Target: a SWIM-type domain-containing protein from Chiroptera (bats), possibly one domain of the full protein.

Target sequence: MADALAAVTLPTVVEELLNEMAAAVQESARIPDEHLLSLKFIFGSSAIQALDLVDQQSVTLISSPSGRQVYQVLGSSGKTYICLASCHYCSCPAFAFSVLRKSDSLLCKHLLAVYLSQVMRTCQQLSVSDKQLTEILMQKKQKA

Starting binder: DEDDEVRRARRLLKALKKSPSSSLLMKIFKVVAERDGEPDKIEEVERADSEEAEDLVYDYLLDRLMKDIRKEKRRN

Predicted starting complex, target first:
Amino acid sequence: MADALAAVTLPTVVEELLNEMAAAVQESARIPDEHLLSLKFIFGSSAIQALDLVDQQSVTLISSPSGRQVYQVLGSSGKTYICLASCHYCSCPAFAFSVLRKSDSLLCKHLLAVYLSQVMRTCQQLSVSDKQLTEILMQKKQKA
Amino acid sequence: DEDDEVRRARRLLKALKKSPSSSLLMKIFKVVAERDGEPDKIEEVERADSEEAEDLVYDYLLDRLMKDIRKEKRRN
């Protein structure tokens, strides 16, 4: 069972690309056009949608005193999704269907946006209580 | 115009070839070619020597990019 969780890993091409983008952003504060091209080759229209989410400040890192952290992504519909970057998970229907079930896509756009926000260091940050974090993880009613 | 777009495309692909992760272009090619349903092209690249393989990959990705550019122009 522990091996099954470890088997859900980022494909090597994505991991290498994210590392190169992070290095480039550290040097020049922007993602070079050649890496944007790579994203488009790999992810198609999802790359554009993920970049839009990053530009719109739609990705928030939520932290609590216990040290637990989750990412929340605000979709264009106003609905929010929970992403667990450390285990490459997103609560959205596209992750469940296209990523896990059909294996058509390497990542959903929300999880890609999380990784791009990490690369660009543009993630919103929100500190909450441990109780509030538990409520978010239990998918209790979201504020509009 | 088209000549400017081709020069830009060639420049970007050359930049990817020179990345610190020298295998990145090859890995991108395999993702794209597999999605395109081109297993024969992947096999051709895998059997080629390193210089020929790089040329085949470069040409494949450039052609793919040019098809996208032409498709965008038809909408205008």

The structures and outcomes described here were all computed, and no effect has been checked by experiment.

### Trial 1: Leu24Pro + Lys27Met

Logged: Leu24Pro + Lys27Met, tried on the starting design, which served as the first reference. Affinity for the target was predicted to have worsened greatly. Both residues sat on the binder's helix 2. In the reference, Leu24 packed against target Leu17, while Lys27 lay over target Thr12, Val13 and Glu16 and formed a salt bridge with Glu16. The variant could not be placed on the target with confidence, so no new contacts could be read for either residue. A likely reason is that proline tends to disrupt a helix, though methionine also removed the charge that had paired with Glu16, and the two effects were not separated. The reference stayed as it was.

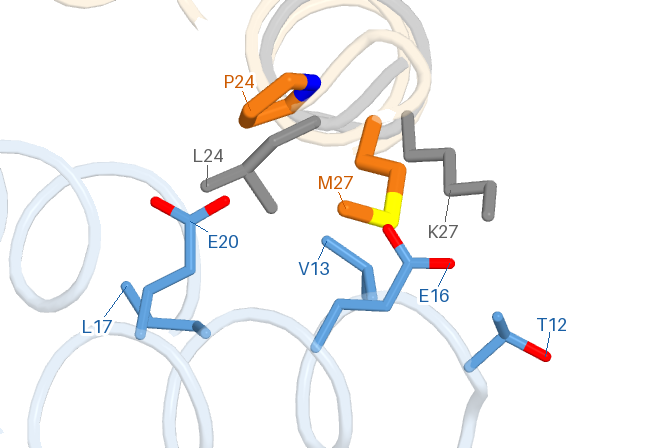
Leu24Pro and Lys27Met laid onto the reference pose, with old side chains in gray, new ones in orange and target residues Thr12, Val13, Glu16, Leu17 and Glu20 in blue. In every panel, a dashed line is a polar contact in that particular model; the text counts only contacts that most of the models share.

### Trial 2: Leu61Trp

For Leu61Trp, binding to the target was predicted to be lower. Leu61, on the binder's helix 4, packed against target Phe41, and the tryptophan that replaced it still did. The differences appeared on helix 2. Binder Lys27 no longer packed against target Val13 and Glu16 and touched target Val8 instead, and binder Ile28 exchanged its contact with Phe41 for one with Val13. Binder Leu24 gained a contact with Glu16. Tryptophan is much larger than leucine, so its bulk may have disturbed the neighboring helix even though its own contact survived. The starting design remained the reference.

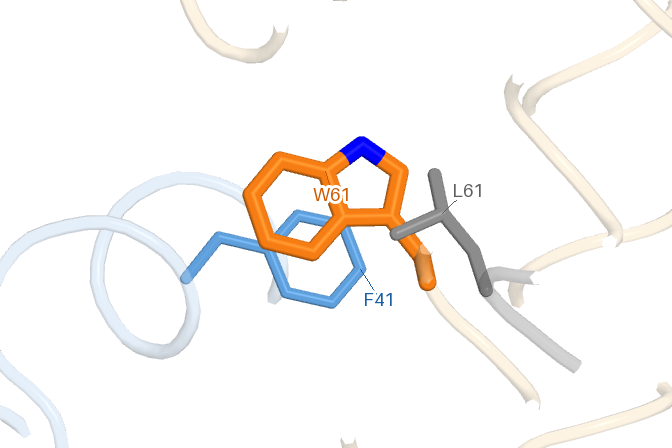
Leu61Trp on the binder, shown beside target Phe41.

### Trial 3: Pro20Val + Leu61Phe

Carrying Pro20Val + Leu61Phe, the binder was probably weaker than the reference, by a plain margin. Pro20, in the loop after helix 1, had only grazed target Glu20; valine there made similarly slight contact with target Glu20, His35 and Ser38. At position 61, phenylalanine kept the packing against target Phe41. Elsewhere, binder Ser19 gained a hydrogen bond to target Glu34 and packed against it, and Leu24 reached target Val13. Against this, binder Arg8 lost its salt bridge with target Asp33, and Ile28 lost its contacts with target Ser38 and Phe41. Those losses may have outweighed the gains, but the pair did not show which substitution was responsible. Neither was carried forward.

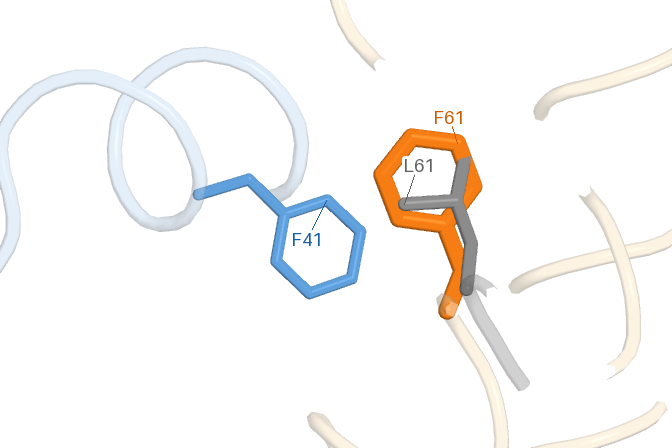
Leu61Phe on the binder, shown beside target Phe41.

### Trial 4: Ser21His + Val32Ser

Logged: Ser21His + Val32Ser. Affinity for the target was predicted to have worsened by a large margin. Ser21, in the loop leading into helix 2, had hydrogen-bonded to target Glu16 and, through its backbone, to target Glu20, against which it also packed. Histidine kept a hydrogen bond and packing with Glu20 but lost the bond to Glu16. On helix 2, Val32 had packed against target Phe41, while serine made only marginal contact with it. Serine is smaller and more polar than valine, so it probably offered Phe41 a poorer partner. How much each substitution contributed was not resolved, and the reference was unchanged.

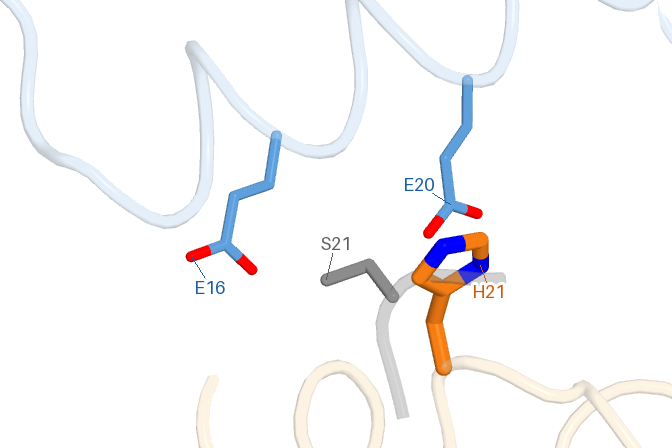
Ser21His on the binder, shown beside target Glu16 and Glu20.

### Trial 5: Ala15Arg + Lys30Glu

For Ala15Arg + Lys30Glu, binding to the target was predicted to be higher, by a plain margin. Ala15, on the binder's helix 1, had packed against target Glu34. Arginine kept that packing and added a salt bridge to the same residue. Position 30, on helix 2, had no steady contact with the target either before or after the change. The new pairing of opposite charges is the likelier source of the gain, but Lys30Glu was never tested alone, so its share is unknown. Both substitutions were carried forward, and this variant became the reference.

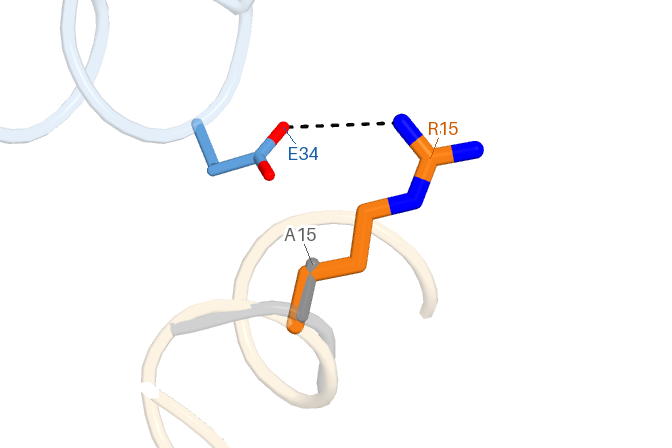
Ala15Arg on the binder, shown beside target Glu34.

### Trial 6: Ile28Leu

Carrying Ile28Leu, the binder was probably much weaker than the reference. Ile28 sat on helix 2 against target Ser38, Phe41 and Ile42, and leucine touched the same three residues. The one recorded loss was nearby: the side chain of binder Arg35 no longer hydrogen-bonded to the backbone of target Phe41. Isoleucine and leucine are equally greasy and the same size but branch differently, so the site may be sensitive to shape. Even so, the contacts alone do not account for so large a predicted drop. Isoleucine was kept.

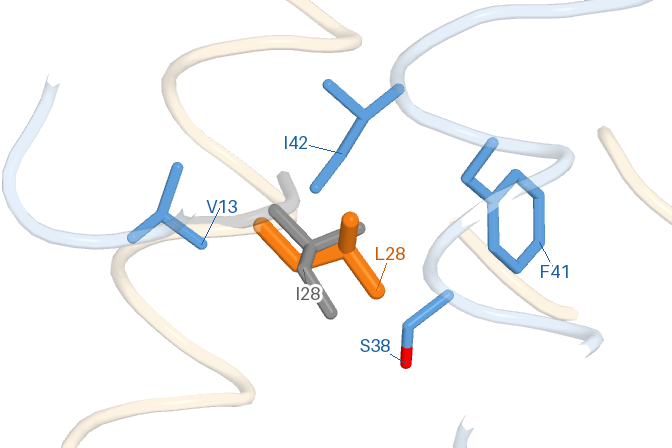
Ile28Leu on the binder, shown beside target Val13, Ser38, Phe41 and Ile42.

### Trial 7: Leu12Tyr + Val32Tyr

Logged: Leu12Tyr + Val32Tyr. Affinity for the target was predicted to have worsened greatly. Leu12, on helix 1, had packed against target Asp33, Glu34 and Leu37; tyrosine kept only Asp33. Val32, on helix 2, had packed against target Phe41. Its tyrosine replacement packed against target Leu10 and Ile42 instead, and hydrogen-bonded to the backbone of Ile42. The whole binder shifted on the target. Arg15 lost both its packing and its salt bridge with target Glu34, and Ser21 lost its hydrogen bond to target Glu16. New contacts from binder Leu24, Leu25 and Val31 did not make up the difference. Two larger side chains may have forced the shift, but the trial did not tell them apart. The reference stood.

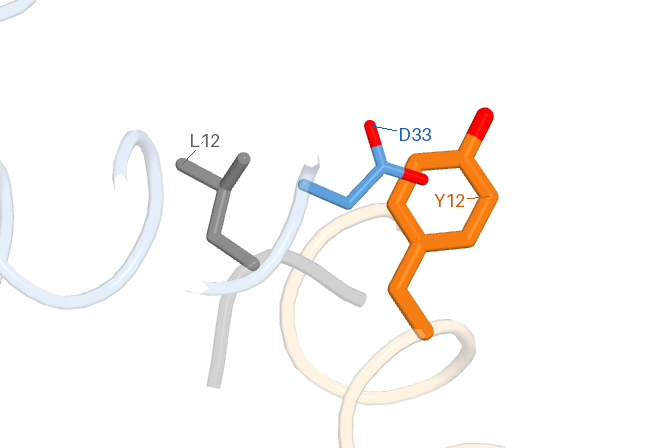
Leu12Tyr on the binder, shown beside target Asp33, with the old binder laid onto the new pose.

### Trial 8: Leu24Tyr

For Leu24Tyr, binding to the target was predicted to be far lower. In the reference, Leu24 on helix 2 packed against target Leu17. Tyrosine packed against target Glu16 instead, giving up a contact between two greasy side chains. The change also reached other parts of the interface: binder Leu12 and Arg15 no longer packed against target Glu34, and Ser21 lost its hydrogen bond to Glu16. Tyrosine is bulkier than leucine and carries a polar hydroxyl, which probably suited the spot beside Leu17 less well. Here the substitution stood alone, so the predicted loss belongs to it. Leucine stayed.

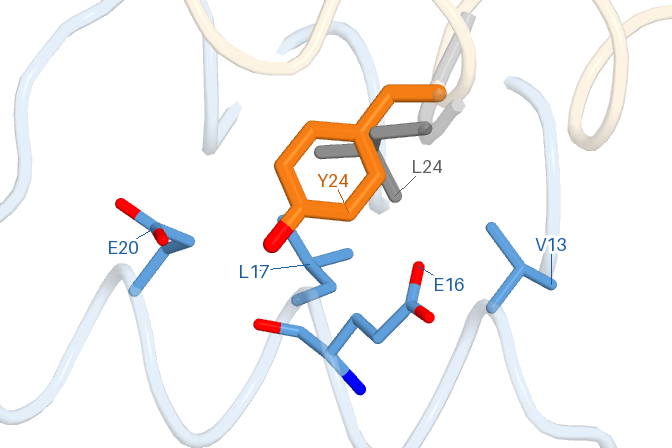
Leu24Tyr on the binder, shown beside target Val13, Glu16, Leu17 and Glu20.

### Trial 9: Pro20Tyr + Val31Ala

Carrying Pro20Tyr + Val31Ala, the binder was probably weaker than the reference, by a plain margin. Pro20 had packed against target Glu20. Tyrosine kept that contact, packed against target His35 and Ser38 as well, and hydrogen-bonded to both. On helix 2, Val31 had made slight contact with target Val13 and Ile42, and alanine made none that lasted. Binder Ser21 lost its hydrogen bond to target Glu16 and its backbone hydrogen bond to target Glu20, while Leu16 exchanged target Glu34 for Leu37. The new bonds at position 20 apparently did not repay what was lost around them, though the part played by Val31Ala remained open. The reference did not change.

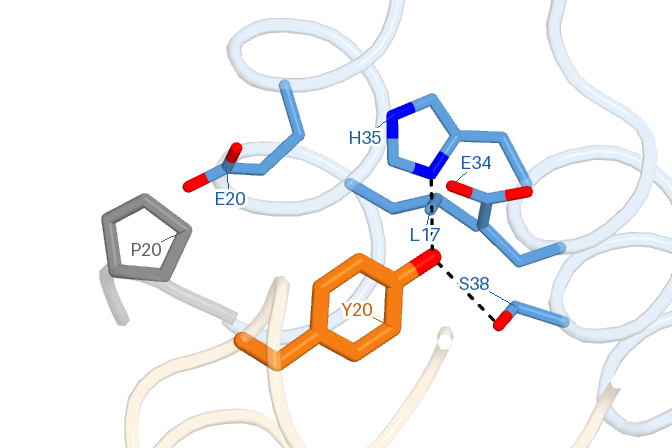
Pro20Tyr on the binder, shown beside target Leu17, Glu20, Glu34, His35 and Ser38, with the old binder laid onto the new pose.

### Trial 10: Pro20Val

Logged: Pro20Val. Affinity for the target was predicted to have improved by a plain margin. The valine itself touched target Glu20, His35 and Ser38 only lightly, where proline had packed against Glu20. The clearer gains were in neighboring residues: binder Leu16 now packed against target Leu37 and Phe41, and Ser19 hydrogen-bonded to target Glu34. In exchange, Leu13 lost its contact with target Leu37, and Ser21 lost its hydrogen bond to Glu16 and its packing against Glu20. The added greasy contact at Leu16 may explain the benefit. The same substitution had accompanied a predicted loss in Trial 3, but there it was paired with Leu61Phe on an earlier reference. Pro20Val joined Ala15Arg and Lys30Glu in the new reference.

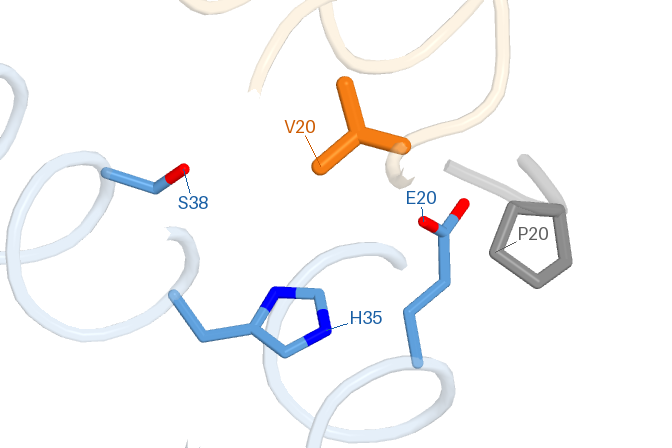
Pro20Val on the binder, shown beside target Glu20, His35 and Ser38, with the old binder laid onto the new pose.

### Trial 11: Leu12Ile + Arg15Tyr

For Leu12Ile + Arg15Tyr, binding to the target was predicted to be far lower. Both positions lay on helix 1. Leu12 had packed against target Asp33, Glu34 and Leu37, and Arg15 had held target Glu34 through packing and a salt bridge. The variant gave no reliable placement, so its contacts could not be compared. Tyrosine lacks the positive charge that had paired with Glu34, which may be part of the reason, but the effect of Leu12Ile could not be separated from it. Both original residues were retained.

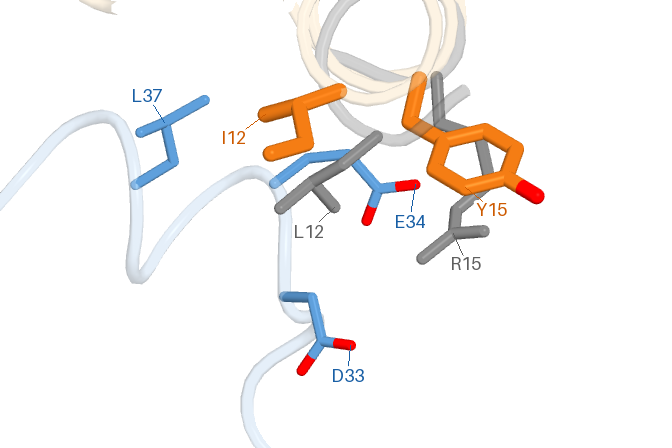
Leu12Ile and Arg15Tyr on the binder, shown beside target Asp33, Glu34 and Leu37.

### Trial 12: Ser19Lys + Ser23Lys

Carrying Ser19Lys + Ser23Lys, the binder was probably much weaker than the reference. Ser19, at the end of helix 1, had packed against and hydrogen-bonded to target Glu34; lysine kept only the packing. Ser23, at the start of helix 2, had hydrogen-bonded to target Glu16, and lysine there formed a salt bridge with it. Meanwhile binder Lys27 lost its own salt bridge with Glu16, gaining a hydrogen bond to target Thr12, and Leu24 lost its backbone hydrogen bond to Glu16. The new lysine at 23 probably competed with Lys27 for a single negative charge. The reference kept both serines.

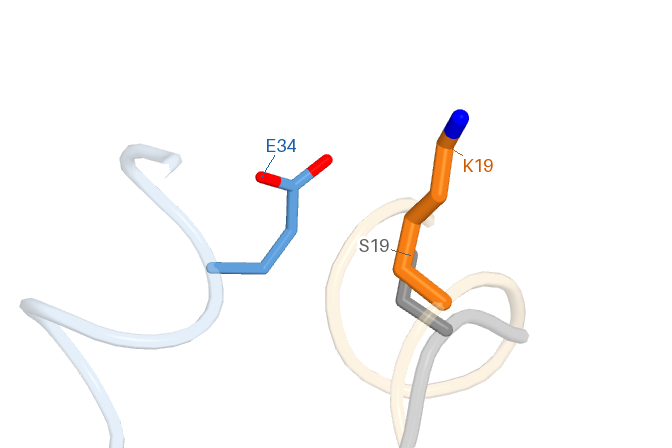
Ser19Lys on the binder, shown beside target Glu34.

### Trial 13: Glu46Arg + Arg64Phe

Logged: Glu46Arg + Arg64Phe. Affinity for the target was predicted to have been maintained. Position 46, on helix 3, made no steady contact with the target in either form. Arg64, on helix 4, had only brushed target Phe41, whereas phenylalanine packed against it. Binder Asp68 also gained a salt bridge with target Lys40. These additions brought no predicted benefit, and the contacts do not show why. Neither substitution was carried forward.

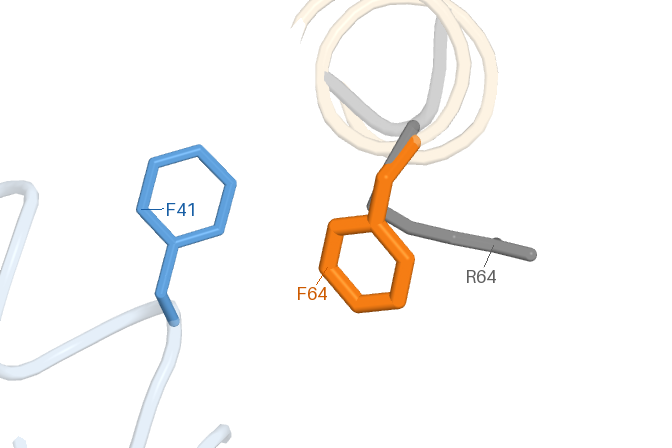
Arg64Phe on the binder, shown beside target Phe41.

### Trial 14: Val31His

For Val31His, binding to the target was predicted to be steady. Val31, on helix 2, had packed against target Val13. Histidine left that residue, packed against target Ile42 and Leu106, and hydrogen-bonded to the backbone of Ile42. One set of modest contacts had replaced another, which may be why the balance hardly moved. Valine remained in the reference.

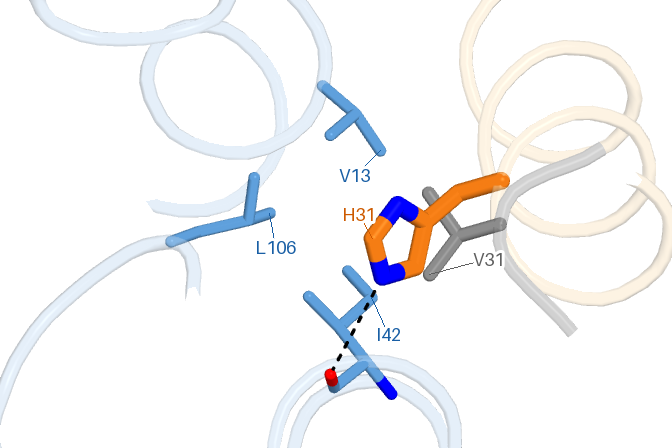
Val31His on the binder, shown beside target Val13, Ile42 and Leu106.

### Trial 15: Ser19Lys + Glu43Arg

Carrying Ser19Lys + Glu43Arg, the binder was probably no different from the reference in strength. As in Trial 12, lysine at 19 kept the packing against target Glu34 but lost serine's hydrogen bond. Position 43, on helix 3, had no steady contact with the target before or after. With Ser19Lys tolerated here, Ser23Lys becomes the likelier cause of the large predicted loss in Trial 12, although Glu43Arg could have hidden a small cost. The reference was left unchanged.

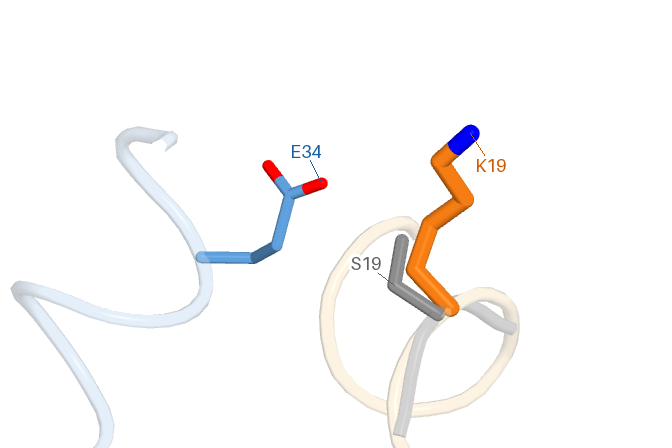
Ser19Lys on the binder, shown beside target Glu34.

### Trial 16: Lys27Pro + Ile28Glu

Logged: Lys27Pro + Ile28Glu. Affinity for the target was predicted to have worsened greatly. The reference had Lys27 packed over target Thr12, Val13 and Glu16, with a salt bridge to Glu16, and Ile28 against target Ser38, Phe41 and Ile42. No trustworthy placement emerged for the variant. Glutamate would have put a negative charge where a greasy side chain had met Phe41 and Ile42, a probable handicap, but the proline beside it may have done as much harm. Both original residues stayed.

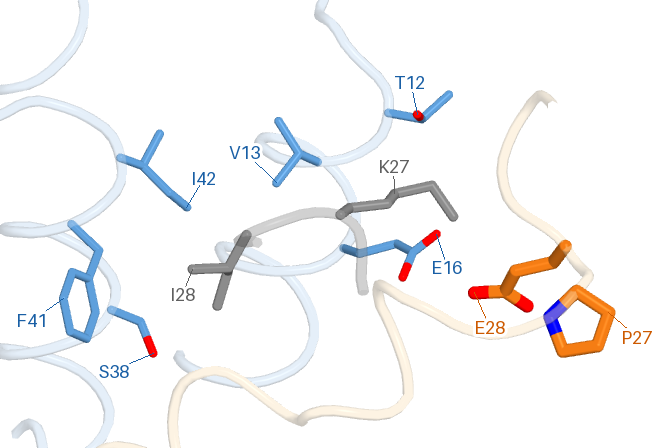
Lys27Pro and Ile28Glu laid onto the reference pose, beside target Thr12, Val13, Glu16, Ser38, Phe41 and Ile42.

### The final design

The best design was the reference set in Trial 10, carrying Ala15Arg, Lys30Glu and Pro20Val. It was predicted to bind far more strongly than the starting design.

Final binder: DEDDEVRRARRLLKRLKKSVSSSLLMKIFEVVAERDGEPDKIEEVERADSEEAEDLVYDYLLDRLMKDIRKEKRRN

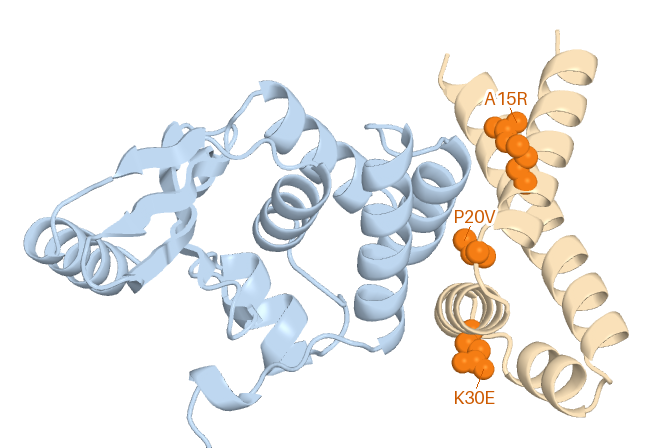
The whole final complex, with the target in pale blue, the binder in pale orange and the side chains that differ from the start as orange spheres.

### What this target wants from a binder

The predictions favor a greasy helix 2 set against the target's own helices. Position 28 wants isoleucine facing Phe41 and Ile42, since even leucine alone was costly. Position 24 wants leucine near Leu17, not tyrosine. Valine at 32 and leucine at 12 also look worth keeping, although their replacements were tested only in pairs. At 61, leucine is the safer choice: tryptophan alone was worse, and phenylalanine was worse in a pair.

Charge matters at the edges. Lysine at 27 suits Glu16 and arginine at 15 suits Glu34, though both lessons rest on paired substitutions. A second lysine at 23 is best avoided, with the same caution. Valine at 20 was favored on its own, seemingly through its neighbors. Positions 19, 31 and 64 tolerated some changes without predicted gain. Proline within helix 2 is a poor bet, as both pairs containing it were predicted to fail badly. New contacts alone are no guarantee: several variants gained some and were still predicted to bind less well.